The target was a bacterial transposase IS110-like N-terminal domain-containing protein: MDMIRVGIDLAKNVFQVHGIDRSEKAVWRRKPRRSEWLEVLQQTVPLHAEIGMEACGSAHHWARRLQAFGYTVKLIAPQFVKPYVKSNKNDANDAEAICEAMSRPAMRFVAVKRSSSKMCRPFTASAQD

The starting binder was a nanobody (VHH): EVQLVESGGRLVRTGGSLRLSCAASGFTISDFNNGWFRQAPGKEREVVAAIYDINGIQWHADFVKGRFTISRDNAKNTVYLQMNSLKPEDTAVYYCAAHERPRNSSSGAGKGYWGQGTQVTVSS

In silico complex, binder last:
Amino acid sequence: MDMIRVGIDLAKNVFQVHGIDRSEKAVWRRKPRRSEWLEVLQQTVPLHAEIGMEACGSAHHWARRLQAFGYTVKLIAPQFVKPYVKSNKNDANDAEAICEAMSRPAMRFVAVKRSSSKMCRPFTASAQD
Amino acid sequence: EVQLVESGGRLVRTGGSLRLSCAASGFTISDFNNGWFRQAPGKEREVVAAIYDINGIQWHADFVKGRFTISRDNAKNTVYLQMNSLKPEDTAVYYCAAHERPRNSSSGAGKGYWGQGTQVTVSS
Repeated sequence: MDMIRVGIDLAKNVFQVHGIDRSEKAVWRRKPRRSEWLEVLQQTVPLHAEIGMEACGSAHHWARRLQAFGYTVKLIAPQFVKPYVKSNKNDANDAEAICEAMSRPAMRFVAVKRSSSKMCRPFTASAQD
Repeated sequence: EVQLVESGGRLVRTGGSLRLSCAASGFTISDFNNGWFRQAPGKEREVVAAIYDINGIQWHADFVKGRFTISRDNAKNTVYLQMNSLKPEDTAVYYCAAHERPRNSSSGAGKGYWGQGTQVTVSS
């Protein structure tokens, strides 16, 4: 399958994926569960495809995992995705909007953050006397 | 131990040629999809070329079209990148990678292995 660009909407339990070919025709749409979505993506998306997500909290975690595997990942601030969201909508349109936004020549992408290694220390209530 | 080791990067003049090598140890490189990537200072890493496990299909980025060729020698467990007609914009650290493709959705995410990189510098 000739796929060059994939938009991913990171929902709570079920992700939305929208993949297009070189002619910008939709060639892949899936709703993988959070628990299996990396496997499904790795089976289907070629290494040369660009992958886009909204730059939300969990997006940086997923972007790092995808980059470690070798994918090119583009993060887009939510305010730059909104203009492409169609008005009568479900989750599939959000993935399509991300895919459209990542193709714009002047789009400014958010840099993927390194993972934090900071451990939260447990609060020790008090020494027991 | 699984290891990918790149070699062959050096300083070369514009119009010159280089061949990069990526030797794999601890696994069979042909069981994986293989890729060459590059990262120039201040830029994000980008895929340059890939060779896929199915039918050995090759892919090359448009910015290297006709100039670079990925290949694989299974007997030497090595992936190559032949780089011709080099330009200053090709200056980067080049990385090789090997990516396991999961066979089904319940087997867990595929593993990816990376080399440490080899510097290619193209002078004008």

The target site comprised helical residues around Gln42, Gln43 and Phe69, and loops at Pro46 to His48 and around Gly70. The nanobody's CDR2 met the His48 loop, CDR3 reached the glutamines and Phe69, and the framework lay against Gln67, Ala68, Gly70 and His48. Numbering is sequential along each chain, not by an antibody scheme.

Nothing was measured experimentally; all structures and binding effects were computed. Each variant was compared with the baseline, the best design up to that point.

## Variant 1: positions 111 and 112

The CDR3 swaps p.Lys111Ser and p.Gly112Val improved the modelled interface and were carried forward. Both old residues had only grazed target Phe69. Ser111 made no lasting contact, whereas Val112 packed against the ring. The added hydrophobic contact plausibly helped, although neither swap was tested alone.

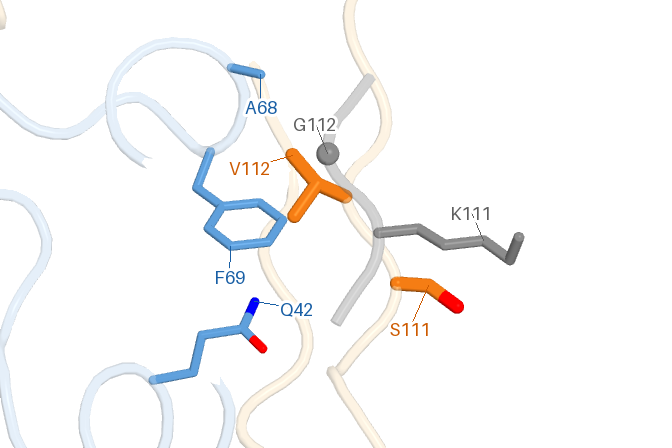
The swaps p.Lys111Ser and p.Gly112Val, with old side chains gray, new ones orange, and target Gln42, Ala68 and Phe69 blue. Throughout, dashed lines are the polar contacts of just the one model drawn; the text follows the consensus of the predictions, so the two can differ.

## Variant 2: position 112

With p.Val112Leu, the modelled interface deteriorated sharply. Valine had rested against target Phe69, but the leucine variant could not be placed reliably. The space there may suit a compact, beta-branched side chain better than a longer one.

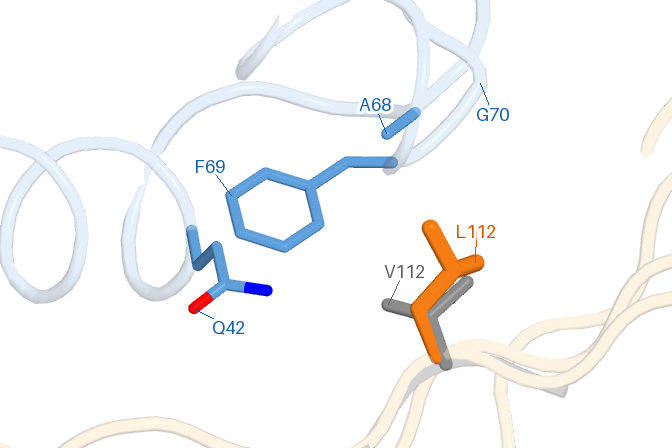
The p.Val112Leu variant laid onto the baseline pose, near target Gln42, Ala68, Phe69 and Gly70.

## Variant 3: positions 102 and 105

Combining p.Pro102Leu and p.Ser105Gly in CDR3 was computed to be unfavorable. Leu102 kept proline's packing against target Gln42 and Gln43 and added Glu39. Gly105 lost most of serine's faint contacts, and binder Asn104 lost its backbone hydrogen bond to target Gln43. Both swaps add backbone freedom, which may have loosened the loop.

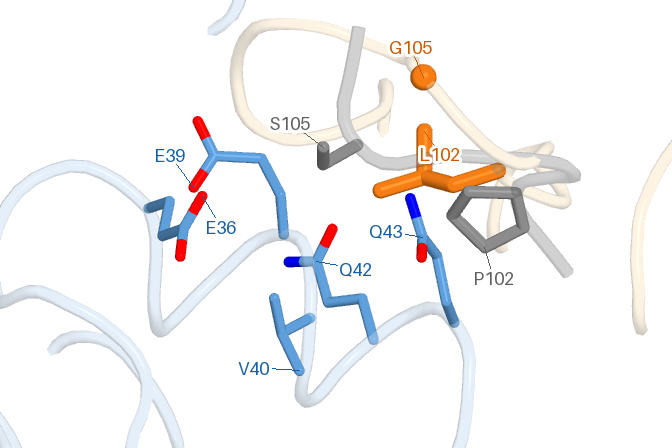
The swaps p.Pro102Leu and p.Ser105Gly beside target Glu36, Glu39, Val40, Gln42 and Gln43.

## Variant 4: position 52

The CDR2 swap p.Tyr52His was computed to be strongly unfavorable. Tyrosine had packed along target Pro46, Leu47 and His48, hydrogen-bonding to the backbone of the latter two and to the His48 side chain. Histidine gave no dependable pose, probably because its smaller ring could not span that network.

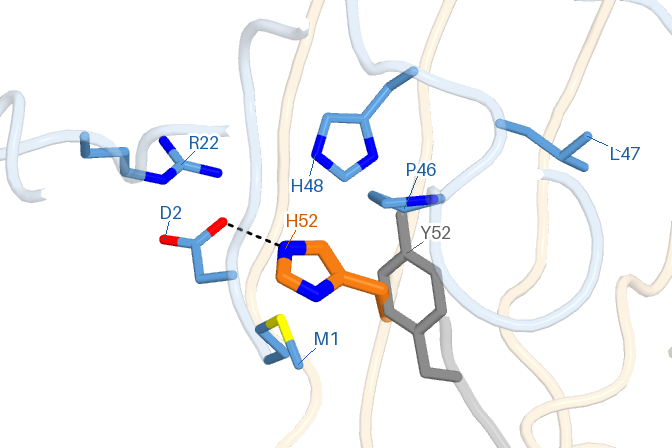
The swap p.Tyr52His at target Pro46, Leu47 and His48.

## Variant 5: position 101

The modelled interface deteriorated greatly with p.Arg101His in CDR3. Histidine still packed against target Gln43, as arginine had, but the binder shifted and its Asn104 lost the backbone hydrogen bond to that glutamine. A rigid ring may have fitted less easily than arginine's flexible chain.

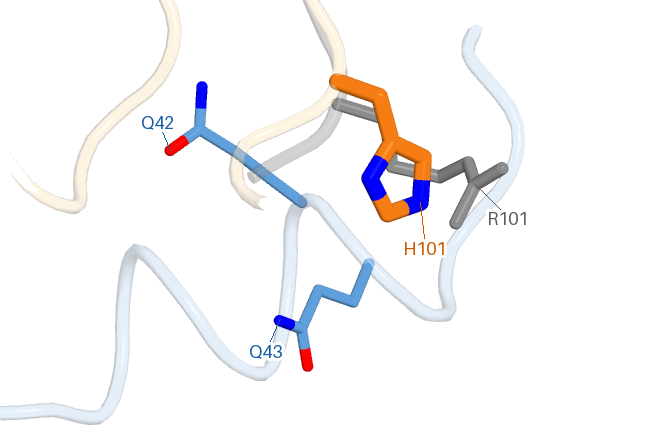
The swap p.Arg101His near target Gln42 and Gln43, with the old binder laid onto the new pose.

## Variant 6: positions 59 and 112

Together, p.Trp59Tyr in CDR2 and p.Val112Thr in CDR3 were computed to be highly unfavorable. Trp59 had covered target His48, and Val112 target Phe69. With no trustworthy pose for the variant, the effects of a smaller ring and an added hydroxyl could not be separated.

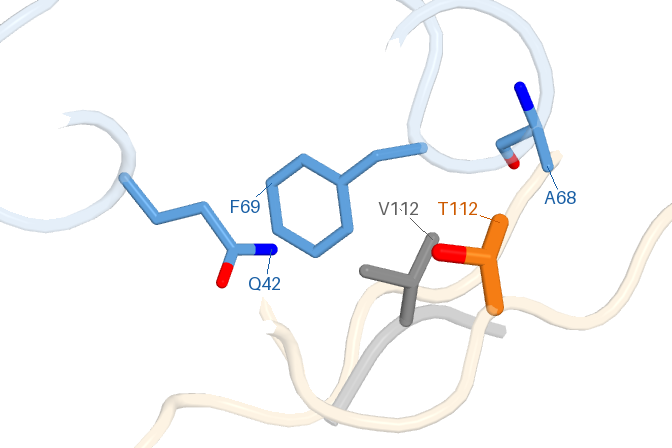
The swap p.Val112Thr beside target Gln42, Ala68 and Phe69.

## Variant 7: positions 34 and 108

After p.Asn34Ser in CDR1 and p.Gly108Leu in CDR3, the modelled interface deteriorated. Binder position 34 still brushed target Leu47, while Leu108 lost glycine's faint contact with target Glu39, and the pose moved. The loop may have needed glycine's flexibility, though either swap could have been responsible.

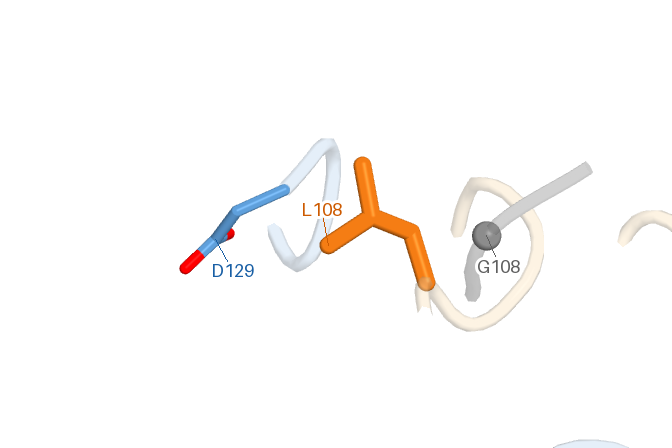
The swap p.Gly108Leu and target Asp129, with the old binder laid onto the new pose.

## Variant 8: positions 99 and 101

The CDR3 pair p.His99Gln and p.Arg101Leu left the modelled interface essentially unchanged and was not kept. His99 had hydrogen-bonded to target Gln42 and packed against Gln42, Leu47 and Tyr71; glutamine kept the Leu47 contact and hydrogen-bonded to Tyr71. Leu101 gave up packing against target Gln43, while binder Trp114 gained packing against target Ala68. Gains and losses apparently balanced.

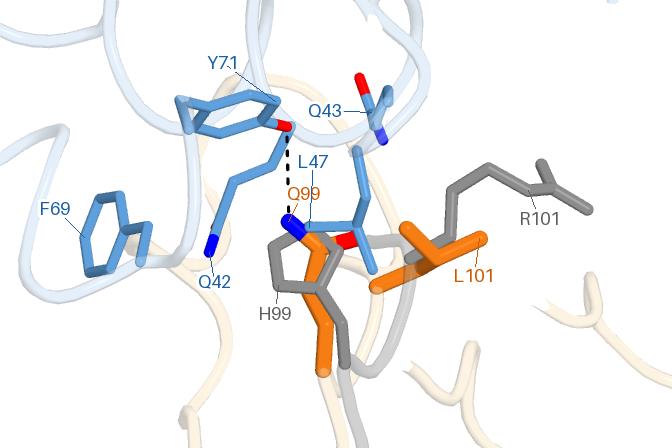
The swaps p.His99Gln and p.Arg101Leu among target Gln42, Gln43, Leu47, Phe69 and Tyr71.

## Variant 9: positions 100 and 104

Introducing p.Glu100Ser and p.Asn104Leu into CDR3 was computed to be unfavorable. Ser100 lost a marginal contact with target Gln42. Leu104 only skimmed target Glu39, without the former backbone hydrogen bond to Gln43. The binder also moved, suggesting that these side chains influenced how the loop sat.

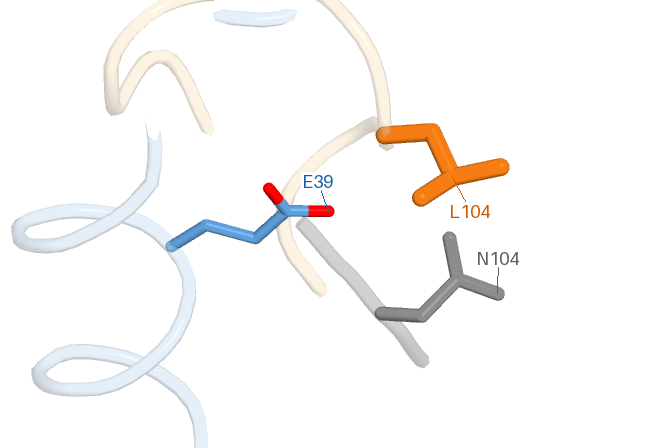
The swap p.Asn104Leu near target Glu39, with the old binder laid onto the new pose.

## Variant 10: position 105

The modelled interface improved with p.Ser105Arg, which entered the baseline. Where serine had made only glancing contacts, arginine packed against target Glu36 and formed a salt bridge with it. Binder Ala109 also gained packing against target Phe69. These gains seemingly outweighed the lost backbone hydrogen bond from binder Asn104 to target Gln43.

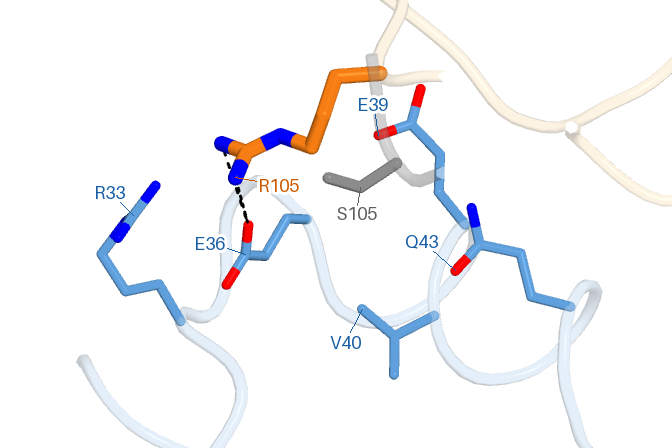
The swap p.Ser105Arg beside target Arg33, Glu36, Glu39, Val40 and Gln43.

## Variant 11: positions 101 and 113

Pairing p.Arg101Leu with p.Tyr113Trp in CDR3 made the modelled interface deteriorate. Leu101 again traded packing against target Gln43 for a faint touch on Gln42, and neither aromatic residue at binder position 113 engaged the target steadily. The lost packing was a plausible cause, but was not isolated.

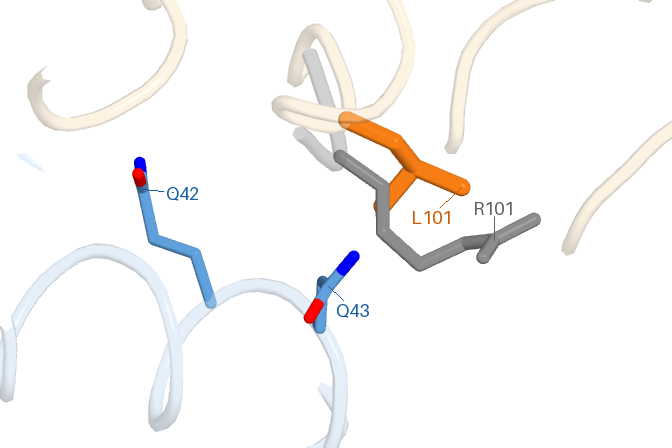
The swap p.Arg101Leu beside target Gln42 and Gln43.

## Variant 12: position 35

In CDR1, p.Gly35Asp was computed to be very unfavorable. Glycine had lain just within reach of target Leu47, and aspartate left the binder without a reliable placement. A charged group may have been hard to accommodate so near a hydrophobic residue.

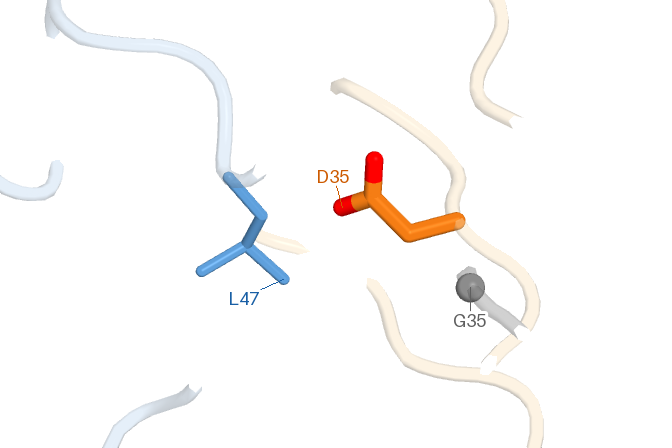
The swap p.Gly35Asp near target Leu47.

## Variant 13: position 105

The modelled interface deteriorated with p.Arg105Gly. The packing and salt bridge with target Glu36 vanished, and the pose shifted. Binder His99 exchanged its hydrogen bond to target Gln42 for one to the Phe69 backbone, while binder Arg101 and Pro102 lost packing against target Gln43 and Glu39, respectively. Arginine thus appeared to help position the wider loop.

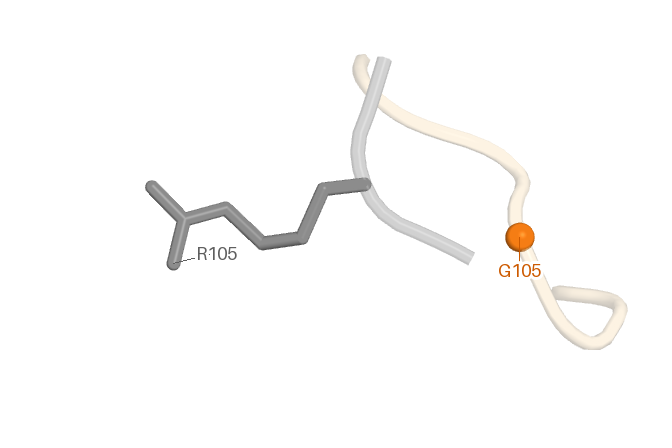
The swap p.Arg105Gly, with the old binder laid onto the new pose and no target residue close enough to draw.

## Variant 14: positions 57 and 113

The combination of p.Ile57Met in CDR2 and p.Tyr113Thr in CDR3 was computed to be unfavorable. Met57 lost isoleucine's packing against target Met1, and Thr113, like tyrosine, made no stable contact. Binder His99 and Ala109 also stopped packing against target Tyr71 and Phe69, respectively. Either swap might have contributed.

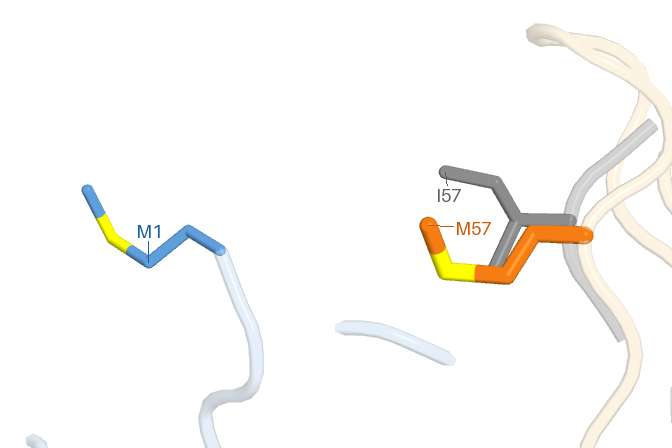
The swap p.Ile57Met near target Met1.

## Variant 15: positions 59 and 105

With p.Trp59Gln and p.Arg105Lys, the modelled interface deteriorated severely, and no convincing pose emerged. Lysine retained the charge that had paired with target Glu36, whereas glutamine removed the aromatic surface against target His48. Chemistry made the tryptophan swap the likelier cause, without proving it.

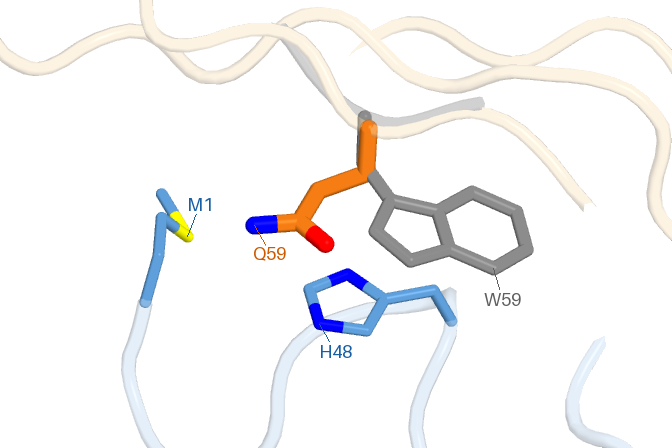
The swap p.Trp59Gln near target Met1 and His48, with the variant laid onto the baseline pose.

## Variant 16: position 102

The single swap p.Pro102Tyr was computed to be unfavorable. Proline had packed against target Glu39, Gln42 and Gln43 and made a backbone hydrogen bond to Gln43. Tyrosine held none of these contacts, suggesting that a small, rigid residue fitted this helix better.

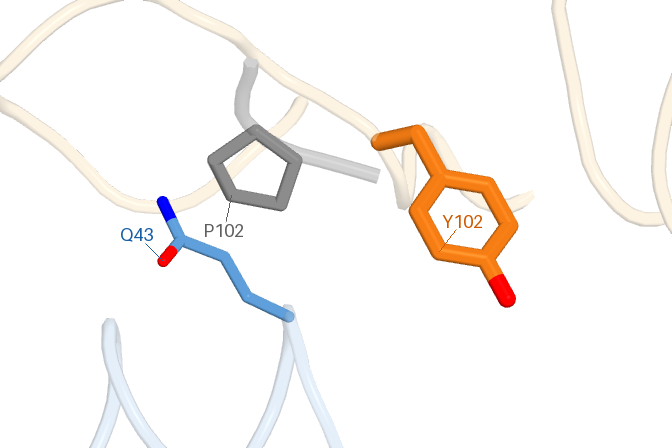
The swap p.Pro102Tyr near target Gln43, with the old binder laid onto the new pose.

## Variant 17: position 109

Under p.Ala109Glu in CDR3, the modelled interface deteriorated. Glutamate kept alanine's packing against target Phe69, added Leu38 and formed a salt bridge with target Arg65, while binder Arg101 lost its packing against target Gln43. The contacts did not readily explain the outcome; partly burying a charge may have been costly.

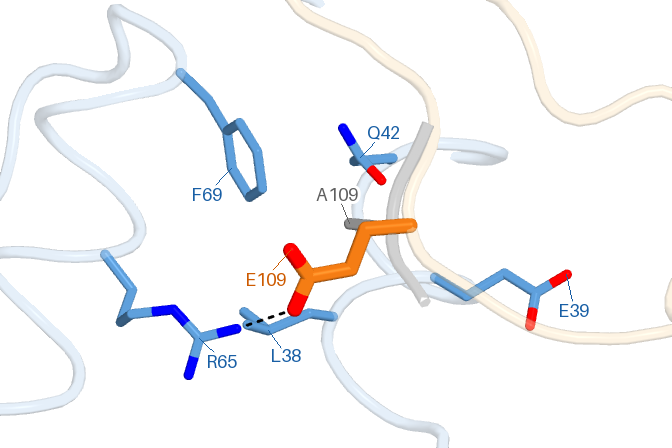
The swap p.Ala109Glu among target Leu38, Glu39, Gln42, Arg65 and Phe69.

## Variant 18: positions 33 and 112

The swaps p.Asn33Asp in CDR1 and p.Val112Thr in CDR3 were computed to be favorable and were kept. Asp33, like asparagine, only grazed target Leu47. Thr112 preserved valine's packing against target Phe69 and added a hydrogen bond to its backbone, although binder Tyr52 and Ala109 lost packing against target Leu47 and Phe69, respectively. The new bond offered a likely explanation, but Asp33 could also have contributed. The result hinted that p.Trp59Tyr had been the liability in variant 6.

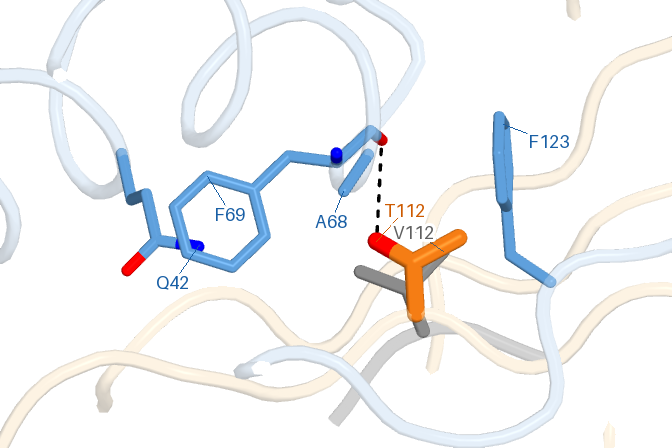
The swap p.Val112Thr beside target Gln42, Ala68, Phe69 and Phe123.

## The resulting design

Variant 18 was the best overall, with a modelled interface greatly improved over the start. It carried p.Asn33Asp, p.Ser105Arg, p.Lys111Ser and p.Gly112Thr, and its interface was predicted with confidence.

Its sequence was: EVQLVESGGRLVRTGGSLRLSCAASGFTISDFDNGWFRQAPGKEREVVAAIYDINGIQWHADFVKGRFTISRDNAKNTVYLQMNSLKPEDTAVYYCAAHERPRNRSSGAGSTYWGQGTQVTVSS

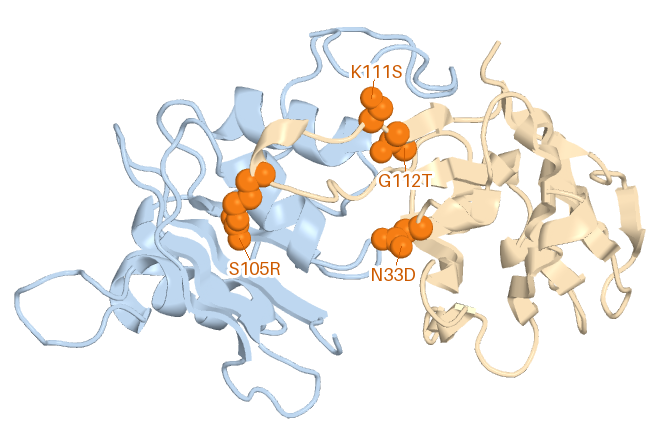
The whole final complex, with the target pale blue, the binder pale orange and side chains that differ from the start as orange spheres.

## What the predictions favored

At the target's His48 loop, the predictions favored large aromatics on the binder: Tyr52 for packing and hydrogen bonds and, on evidence from paired swaps, Trp59. Along target Gln42 and Gln43, they favored a rigid Pro102 and a long Arg101, accompanied by hydrogen bonds from binder His99 and the Gly110 backbone. Framework Phe37, Arg45 and Trp114, never varied, contacted the target around Gln67 to Gly70.

Beside target Phe69, the preferred designs had a compact, beta-branched residue at binder position 112, with threonine offering both packing and a hydrogen bond. At binder position 105, arginine was favored over serine and glycine, plausibly for reaching target Glu36, although that salt bridge was not among the final model's main contacts.

The predictions argued against histidine at binder positions 52 and 101, leucine at 112, tyrosine at 102, and acidic residues at 35 and 109. Extra contacts alone did not ensure better predicted binding.